# Sequence variants of a nanobody against a Sphingomonas DUF6950 protein

The target is a DUF6950 domain-containing protein from Sphingomonas.

Target sequence: MNLHDRAVATAVVVDRFRRRPFGWNGGTCIHLARAQMRAMGHRPPSIPRFQSAVGARRALAATGHEDIGSLLDTMLPRIVPAQMWVGDLAMVPSEDGLGALAVADGGGTLFMYHAGAEWLANVKDAMTDVVAAWRL

Starting nanobody (VHH) sequence: EVQLVESGGGVVQPGRSLRLSCAASGFTISDYDMSWVRQAPGKGLEWIGDIDVLGDTQYNPSLKSLVTISRDDSTNTLYLQMNSLRAEDTAIYYCAKGVTFVPGSFDLWGKGTLVTVSS

Backbone model:
Amino acid sequence: MNLHDRAVATAVVVDRFRRRPFGWNGGTCIHLARAQMRAMGHRPPSIPRFQSAVGARRALAATGHEDIGSLLDTMLPRIVPAQMWVGDLAMVPSEDGLGALAVADGGGTLFMYHAGAEWLANVKDAMTDVVAAWRL
Amino acid sequence: EVQLVESGGGVVQPGRSLRLSCAASGFTISDYDMSWVRQAPGKGLEWIGDIDVLGDTQYNPSLKSLVTISRDDSTNTLYLQMNSLRAEDTAIYYCAKGVTFVPGSFDLWGKGTLVTVSS
Repeated sequence: MNLHDRAVATAVVVDRFRRRPFGWNGGTCIHLARAQMRAMGHRPPSIPRFQSAVGARRALAATGHEDIGSLLDTMLPRIVPAQMWVGDLAMVPSEDGLGALAVADGGGTLFMYHAGAEWLANVKDAMTDVVAAWRL
Repeated sequence: EVQLVESGGGVVQPGRSLRLSCAASGFTISDYDMSWVRQAPGKGLEWIGDIDVLGDTQYNPSLKSLVTISRDDSTNTLYLQMNSLRAEDTAIYYCAKGVTFVPGSFDLWGKGTLVTVSS
């Protein structure tokens, strides 16, 4: 997939999630990341229902992985954050310790649900906080 | 009782359209990724596409322009719309329920409905 196709696919996903408020039943960073993987031609596994960060962590533990990053490593190449292209996934720290997943815009900002926000945001200052990244 | 029941198959002329139904009981289909899979005579299983819990669809690239998957949550029913049918679309068509965290695996299948495309 060339950079133009990546940008088009990413725009579709972001537009959809801009209309989806934060909610454990489909409006989390995990759901955003999964939708992006599907839009980029990956076939990620189904995710269970969860109602909280604790529920999400329990679901992750059921996969046998200690963190979301190790689960993603089984599906996607890990890259250095500076090498991200439009549509790649980034992880930033989160208060629940699980990590917040975000989608790179290709111009140095991230699309993500940041702490306490009801709606998806384009976050300009988050790149220095990125602790892991994956090529989709 | 937990089950999936496909219907709507039959004999259809090439170039025509057909809509298949998959009625689910014993679980709520909107809680799972739901797929359509087909098997032509003497061939392996071919994944057609799926619809996820958010209502987003993904399709086999070779079939993308010919098929549409939808679901009606009020009737707990999954649909497959197929257009411009060809002889090679002759197959048994199954709906299947995805397994949480196991990619490409299905833990519940219907019995299938036969579609025969013949002049």

All structures and outcomes described here are computed predictions of the binding interface, not measurements.

## 1. D33->E

Mutant D33->E behaves in the prediction as a compromised binder. In the parent, here the starting nanobody, D33 of CDR1 forms a salt bridge with target R34 and lies against target S46, to which it also hydrogen-bonds. The mutant cannot be placed on the target with confidence. Glutamate keeps the charge but carries it one methylene farther out, which suggests that the reach of the carboxylate matters. D33 stays.

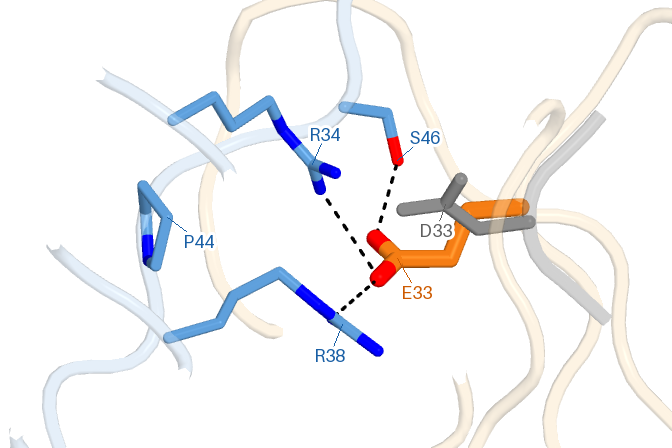
Binder mutation D33->E, with the old side chain in gray, the new one in orange, and target R34, R38, P44 and S46 in blue. In every panel, a dashed line is a polar contact in that particular model; the text counts only contacts that most of the models share.

## 2. V99->T

What V99->T does to predicted binding, relative to the parent, is reduce it. V99, in CDR3, only grazes target S46, yet the threonine mutant has no reliable modelled position on the target. The two side chains have nearly the same shape, with a hydroxyl replacing a methyl group, and so slight a contact does not explain the loss. Valine is retained.

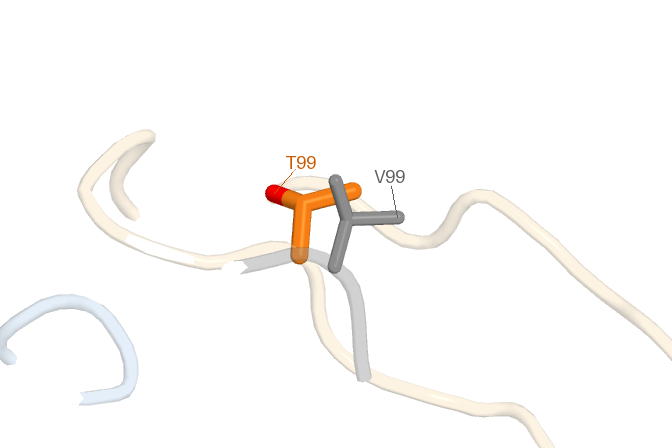
Binder mutation V99->T, with no target residue near enough to be drawn.

## 3. V99->S

Put simply, V99->S is predicted to leave the nanobody holding the target about as before. The backbone of S99 hydrogen-bonds to that of target S46. Binder S30 gains a hydrogen bond to target R49, while binder D33 gains a salt bridge to target R38 and now bonds to S46 through backbone. In exchange, binder D52 loses its salt bridge to target R34, and binder Q58 a hydrogen bond to R38.

These shifts may roughly cancel. Since serine is tolerated, polarity alone cannot account for the threonine result. The parent is unchanged.

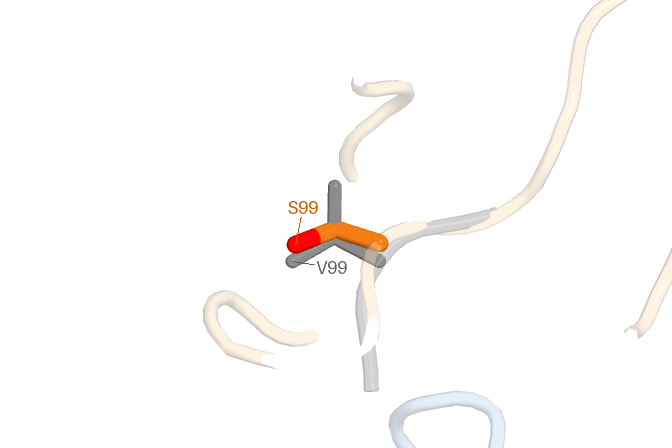
Binder mutation V99->S, with the parent laid onto the new pose and no target residue near enough to be drawn.

## 4. T100->F

Mutant T100->F is modelled as a greatly improved binder. T100, in CDR3, rests against I47 and P48 in a loop of the target. Phenylalanine keeps those contacts and extends them to target S46. A broad aromatic ring suits the nonpolar surfaces of isoleucine and proline, and probably buries more of them than the small, partly polar threonine can. This mutant becomes the parent.

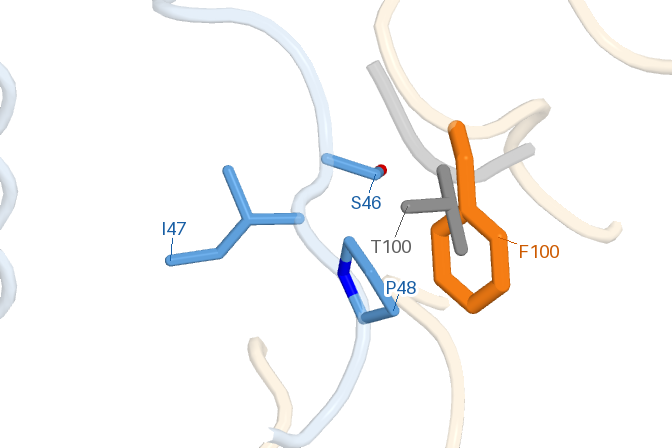
Binder mutation T100->F beside target S46, I47 and P48.

## 5. F100->E

The effect of F100->E on computed binding is to weaken it. Where the ring covers target S46, I47 and P48, glutamate meets only P48. The parent's backbone hydrogen bond between binder S30 and target R49 also disappears, as does its salt bridge from binder D56 to target R38. Although the target site is rich in arginine, this patch appears to favor nonpolar coverage over negative charge. F100 is kept.

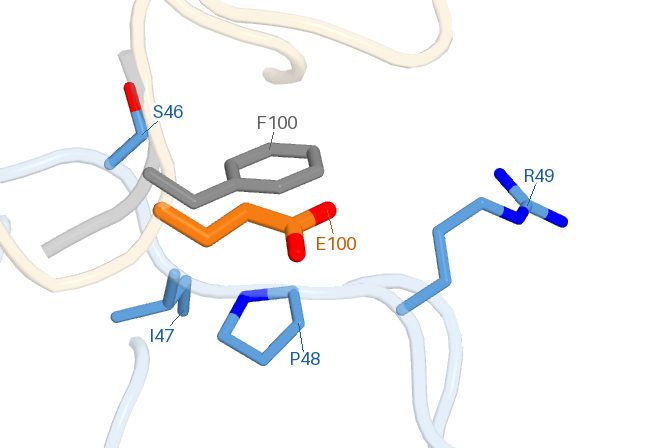
Binder mutation F100->E beside target S46, I47, P48 and R49.

## 6. D33->T

With D33->T, the nanobody is expected to hold the target far less tightly. Threonine could still offer a hydrogen bond, as aspartate does at target S46, but it has no charge to pair with target R34. No dependable complex emerges for the mutant. Taken with the glutamate result, this suggests that position 33 needs both a negative charge and a short side chain. The parent keeps D33.

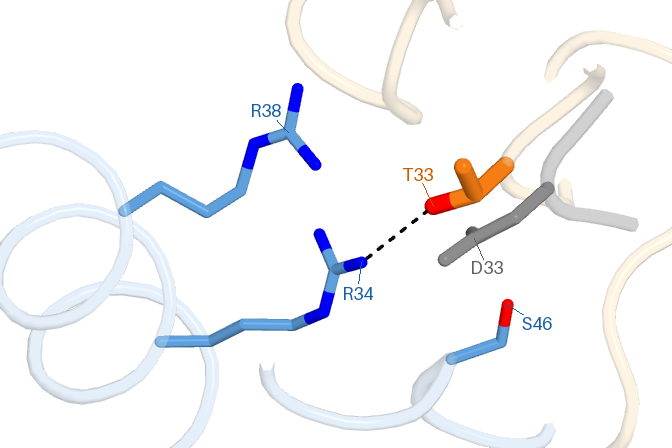
Binder mutation D33->T beside target R34, R38 and S46.

## 7. D52->N

Mutant D52->N behaves computationally as a severely compromised binder. D52, in CDR2, forms salt bridges with R34 and R38, about a turn apart on a target helix, and also lies against R38. Asparagine preserves the size of the side chain but removes its charge, and the mutant's placement on the target becomes uncertain. Lost ion pairing is a likely contributor. D52 remains.

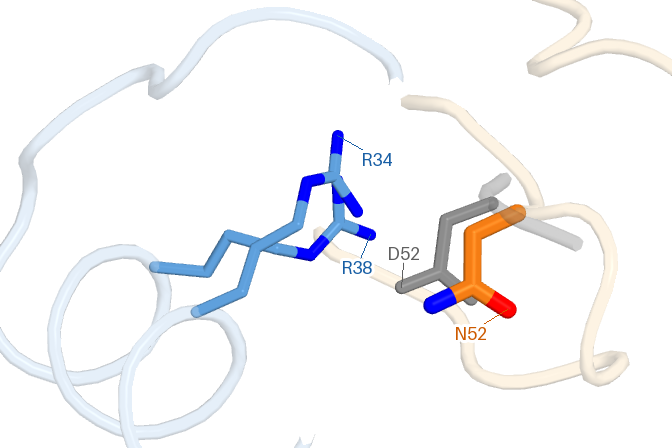
Binder mutation D52->N beside target R34 and R38.

## 8. S30->D

What S30->D does to predicted binding is essentially nothing. This CDR1 position makes a backbone hydrogen bond with target R49 whichever residue occupies it. The new carboxylate forms no salt bridge with that arginine, and elsewhere binder D56 loses its bridge to target R38. Merely placing an acid near a basic residue seems to be insufficient. The mutation is not carried forward.

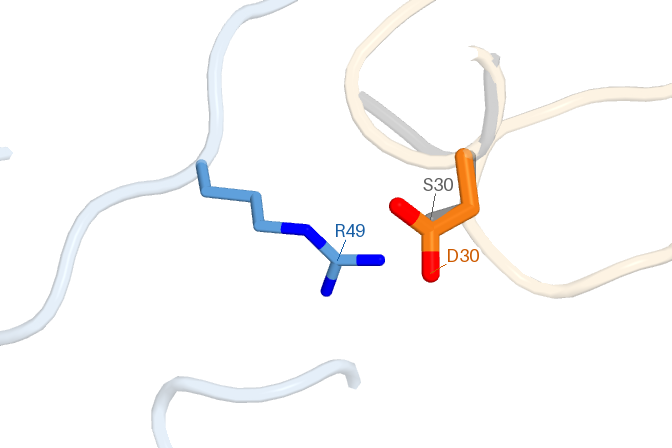
Binder mutation S30->D beside target R49.

## 9. V53->M

In short, V53->M makes the nanobody grip the target more tightly in the prediction. V53, in CDR2, hardly reaches target I47 and R49, whereas methionine settles against R49. Its longer, flexible side chain plausibly fills a gap, and arginine offers a hydrocarbon stem and a flat face for such packing. The gain comes even though binder L54 loses contact with target H31. Binder D33 also exchanges its hydrogen bond to target S46 for one involving backbone. This mutant is the new parent.

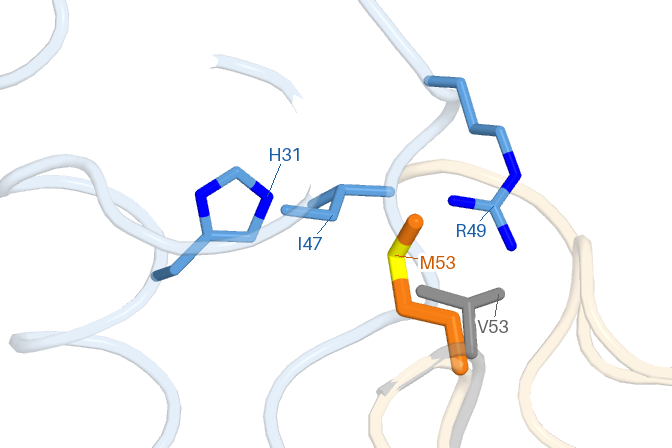
Binder mutation V53->M beside target H31, I47 and R49.

## 10. P103->F

Mutant P103->F is predicted to be a poorer binder than the parent. P103, in CDR3, sits against target P45, and phenylalanine gives up that contact to lie against target R43. The compact fit between the prolines may be worth more than the new contact, and proline's restricted backbone may also help to shape CDR3. P103 is retained.

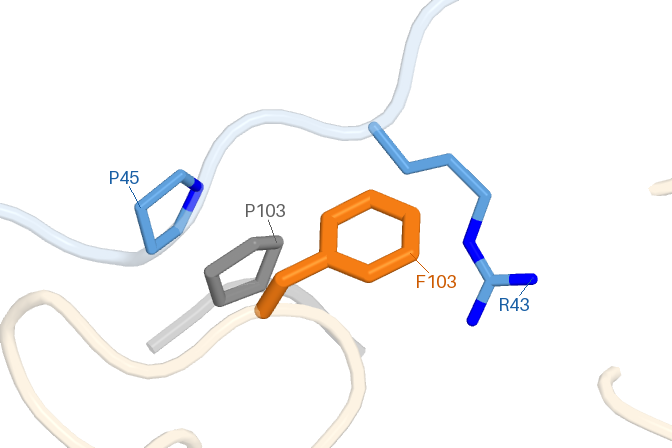
Binder mutation P103->F beside target R43 and P45.

## 11. V102->K

Relative to the parent, V102->K has almost no effect on modelled binding. Valine and lysine alike only brush target P45 from this CDR3 position, although neighboring binder F101 loses its contact with target I47. Tolerance of a positive charge suggests that the side chain lies at the margin of the interface, clear of the target's arginines. The parent keeps valine.

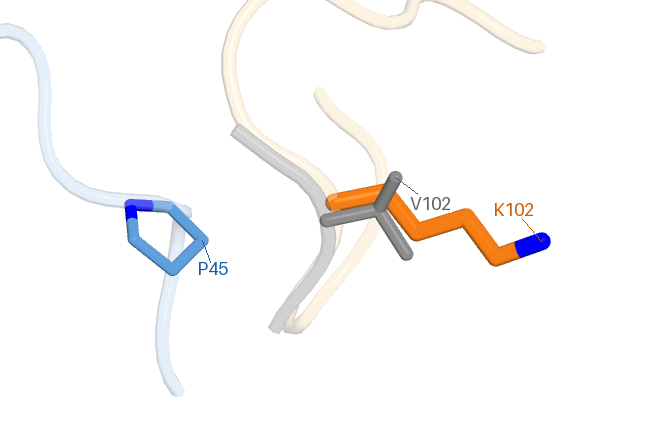
Binder mutation V102->K beside target P45.

## 12. G98->A

Put simply, G98->A is expected to make the nanobody stick more tightly. Like glycine, alanine at this CDR3 position makes only glancing contact with target S46. The differences lie elsewhere: binder F101 gains contact with A62 in a target helix and loses it with target I47, and binder D33 loses its backbone hydrogen bond to S46.

These exchanges do not clearly explain the gain. Alanine allows fewer backbone conformations than glycine, so it may steady the loop that presents F100 and F101. The mutant becomes the parent.

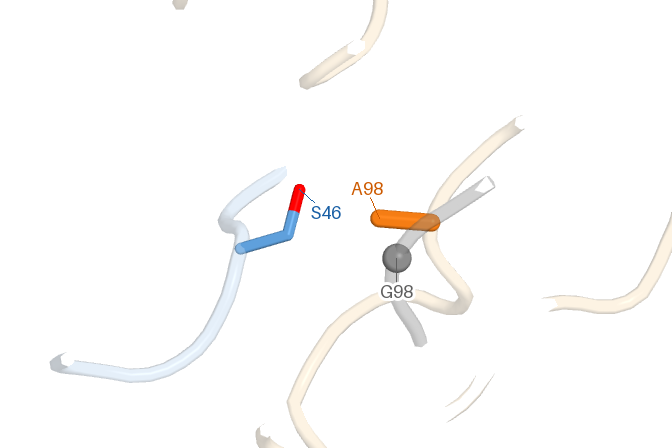
Binder mutation G98->A beside target S46.

## 13. D52->G

Mutant D52->G behaves as a weakened binder in the prediction. Without a side chain, this CDR2 position loses its salt bridges to target R34 and R38 and scarcely meets either residue. Binder D56 gains packing against R38, which may compensate in part. Glycine and asparagine both point to a need for the charge, although they arise in different parents and their penalties are not directly comparable. D52 stays.

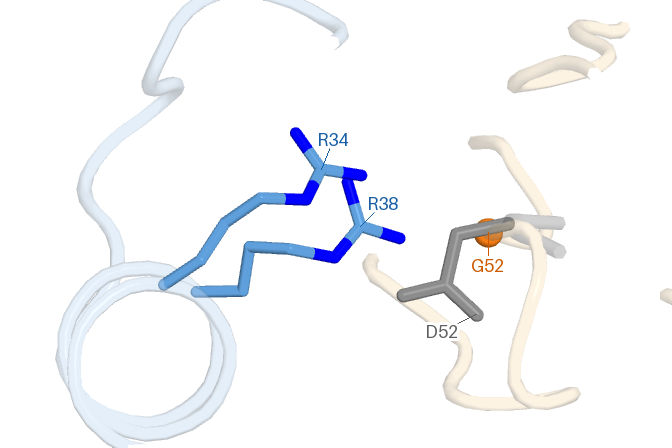
Binder mutation D52->G beside target R34 and R38.

## 14. Q58->Y

What Q58->Y does to computed binding is very little. Q58, in CDR2, hydrogen-bonds to the backbone of target R38 and H42, and both bonds to and lies along the R38 side chain. Tyrosine keeps the packing on R38 but hydrogen-bonds to target R16 instead.

The rest of CDR2 adjusts. Target R20 gains a contact with binder L54 and a salt bridge with binder D56, while target R38 loses its packing and salt bridge with binder D52 and its backbone hydrogen bond with D56. One network seems to replace another of similar worth. Q58 is kept.

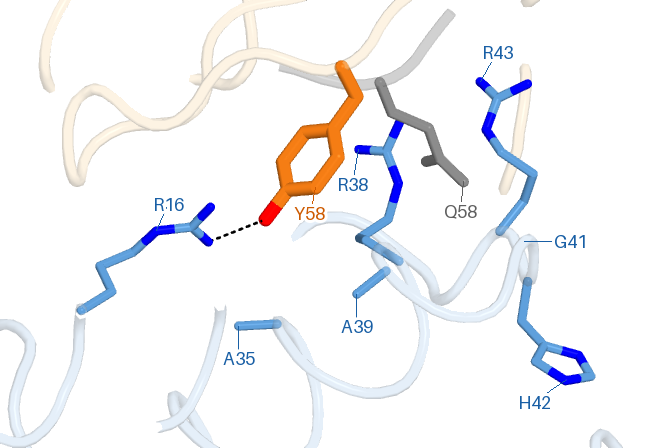
Binder mutation Q58->Y among target R16, A35, R38, A39, G41, H42 and R43.

## 15. D33->S

D33->S makes the nanobody's predicted hold on the target much looser. Serine replaces the salt bridge to target R34 with a hydrogen bond, and makes a backbone hydrogen bond with target S46.

The changes spread well beyond CDR1. Binder M53 moves from target R49 to R34, binder S30 loses its bond to R49, and binder L54 leaves target G26. Binder F101 and P103 pick up target L71 and M75, respectively. The pattern suggests that the pairing of D33 with R34 helps to set the position of the whole nanobody. Aspartate is retained.

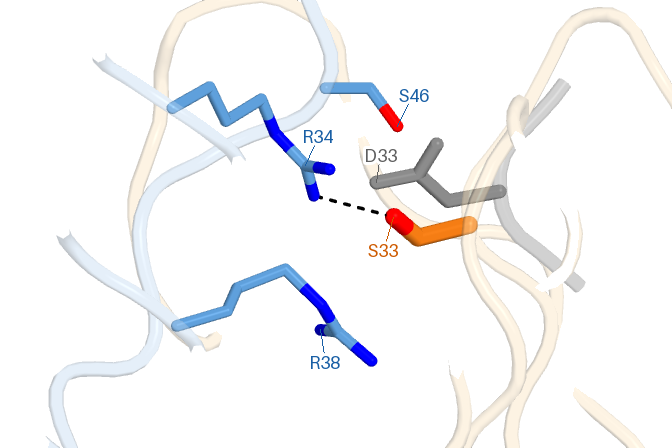
Binder mutation D33->S beside target R34, R38 and S46.

## 16. A98->P

Mutant A98->P is modelled as a binder roughly equivalent to the parent. Proline makes fuller contact with target S46 than alanine does, and binder F101 regains target I47, but neither change brings a clear advantage. This fits the idea that position 98 serves mainly to restrain CDR3, which either residue could do better than glycine. A98 stays.

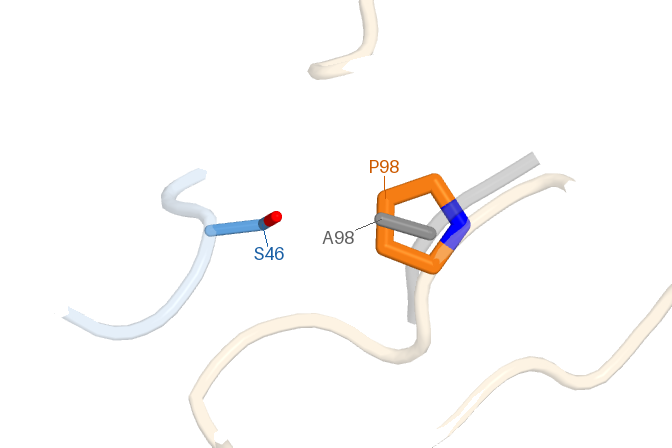
Binder mutation A98->P beside target S46.

## The resulting nanobody

The best design overall is V53->M + G98->A + T100->F. It is predicted to bind far better than the starting nanobody, and its interface is modelled with confidence.

Final sequence: EVQLVESGGGVVQPGRSLRLSCAASGFTISDYDMSWVRQAPGKGLEWIGDIDMLGDTQYNPSLKSLVTISRDDSTNTLYLQMNSLRAEDTAIYYCAKAVFFVPGSFDLWGKGTLVTVSS

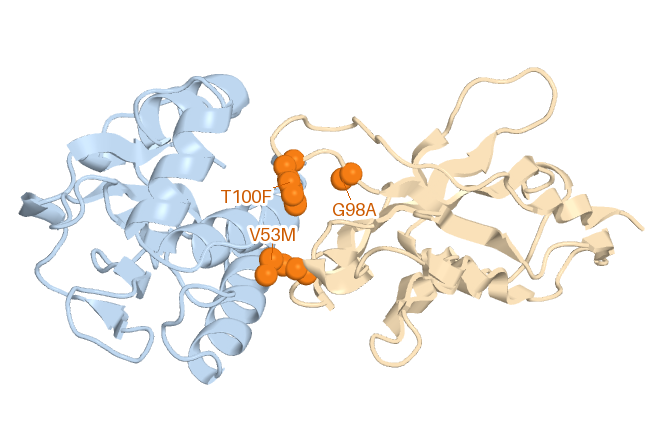
The whole final complex, with the target in pale blue, the binder in pale orange, and the side chains of binder M53, A98 and F100 as orange spheres.

## What this target wants from a binder

The predictions favor aspartates facing the target's arginines. Binder D33 pairs with target R34, and binder D52 with both R34 and R38. Every replacement tried at these two positions lowers predicted binding. Binder D31 with target R49, D50 with R38, and D56 with R16 and R38 extend the network, although no mutant tests them. At binder position 58, glutamine and tyrosine, which can both pack and hydrogen-bond, serve about equally.

Along the target loop from P45 to R49, the predictions favor nonpolar side chains of suitable size: an aromatic ring at binder position 100 over target S46, I47 and P48, methionine at 53 against target R49, and proline at 103 against target P45. Binder F101, not itself varied, links this loop to target A59, A62 and T63. Alanine or proline is preferred to glycine at binder position 98, possibly for a steadier CDR3.

The predictions argue against lengthening binder D33, removing the charge of D33 or D52, and placing glutamate at 100, phenylalanine at 103 or threonine at 99. Added charge at binder positions 30 and 102 brings no computed benefit, so charge appears most useful where it meets a target arginine at a suitable distance.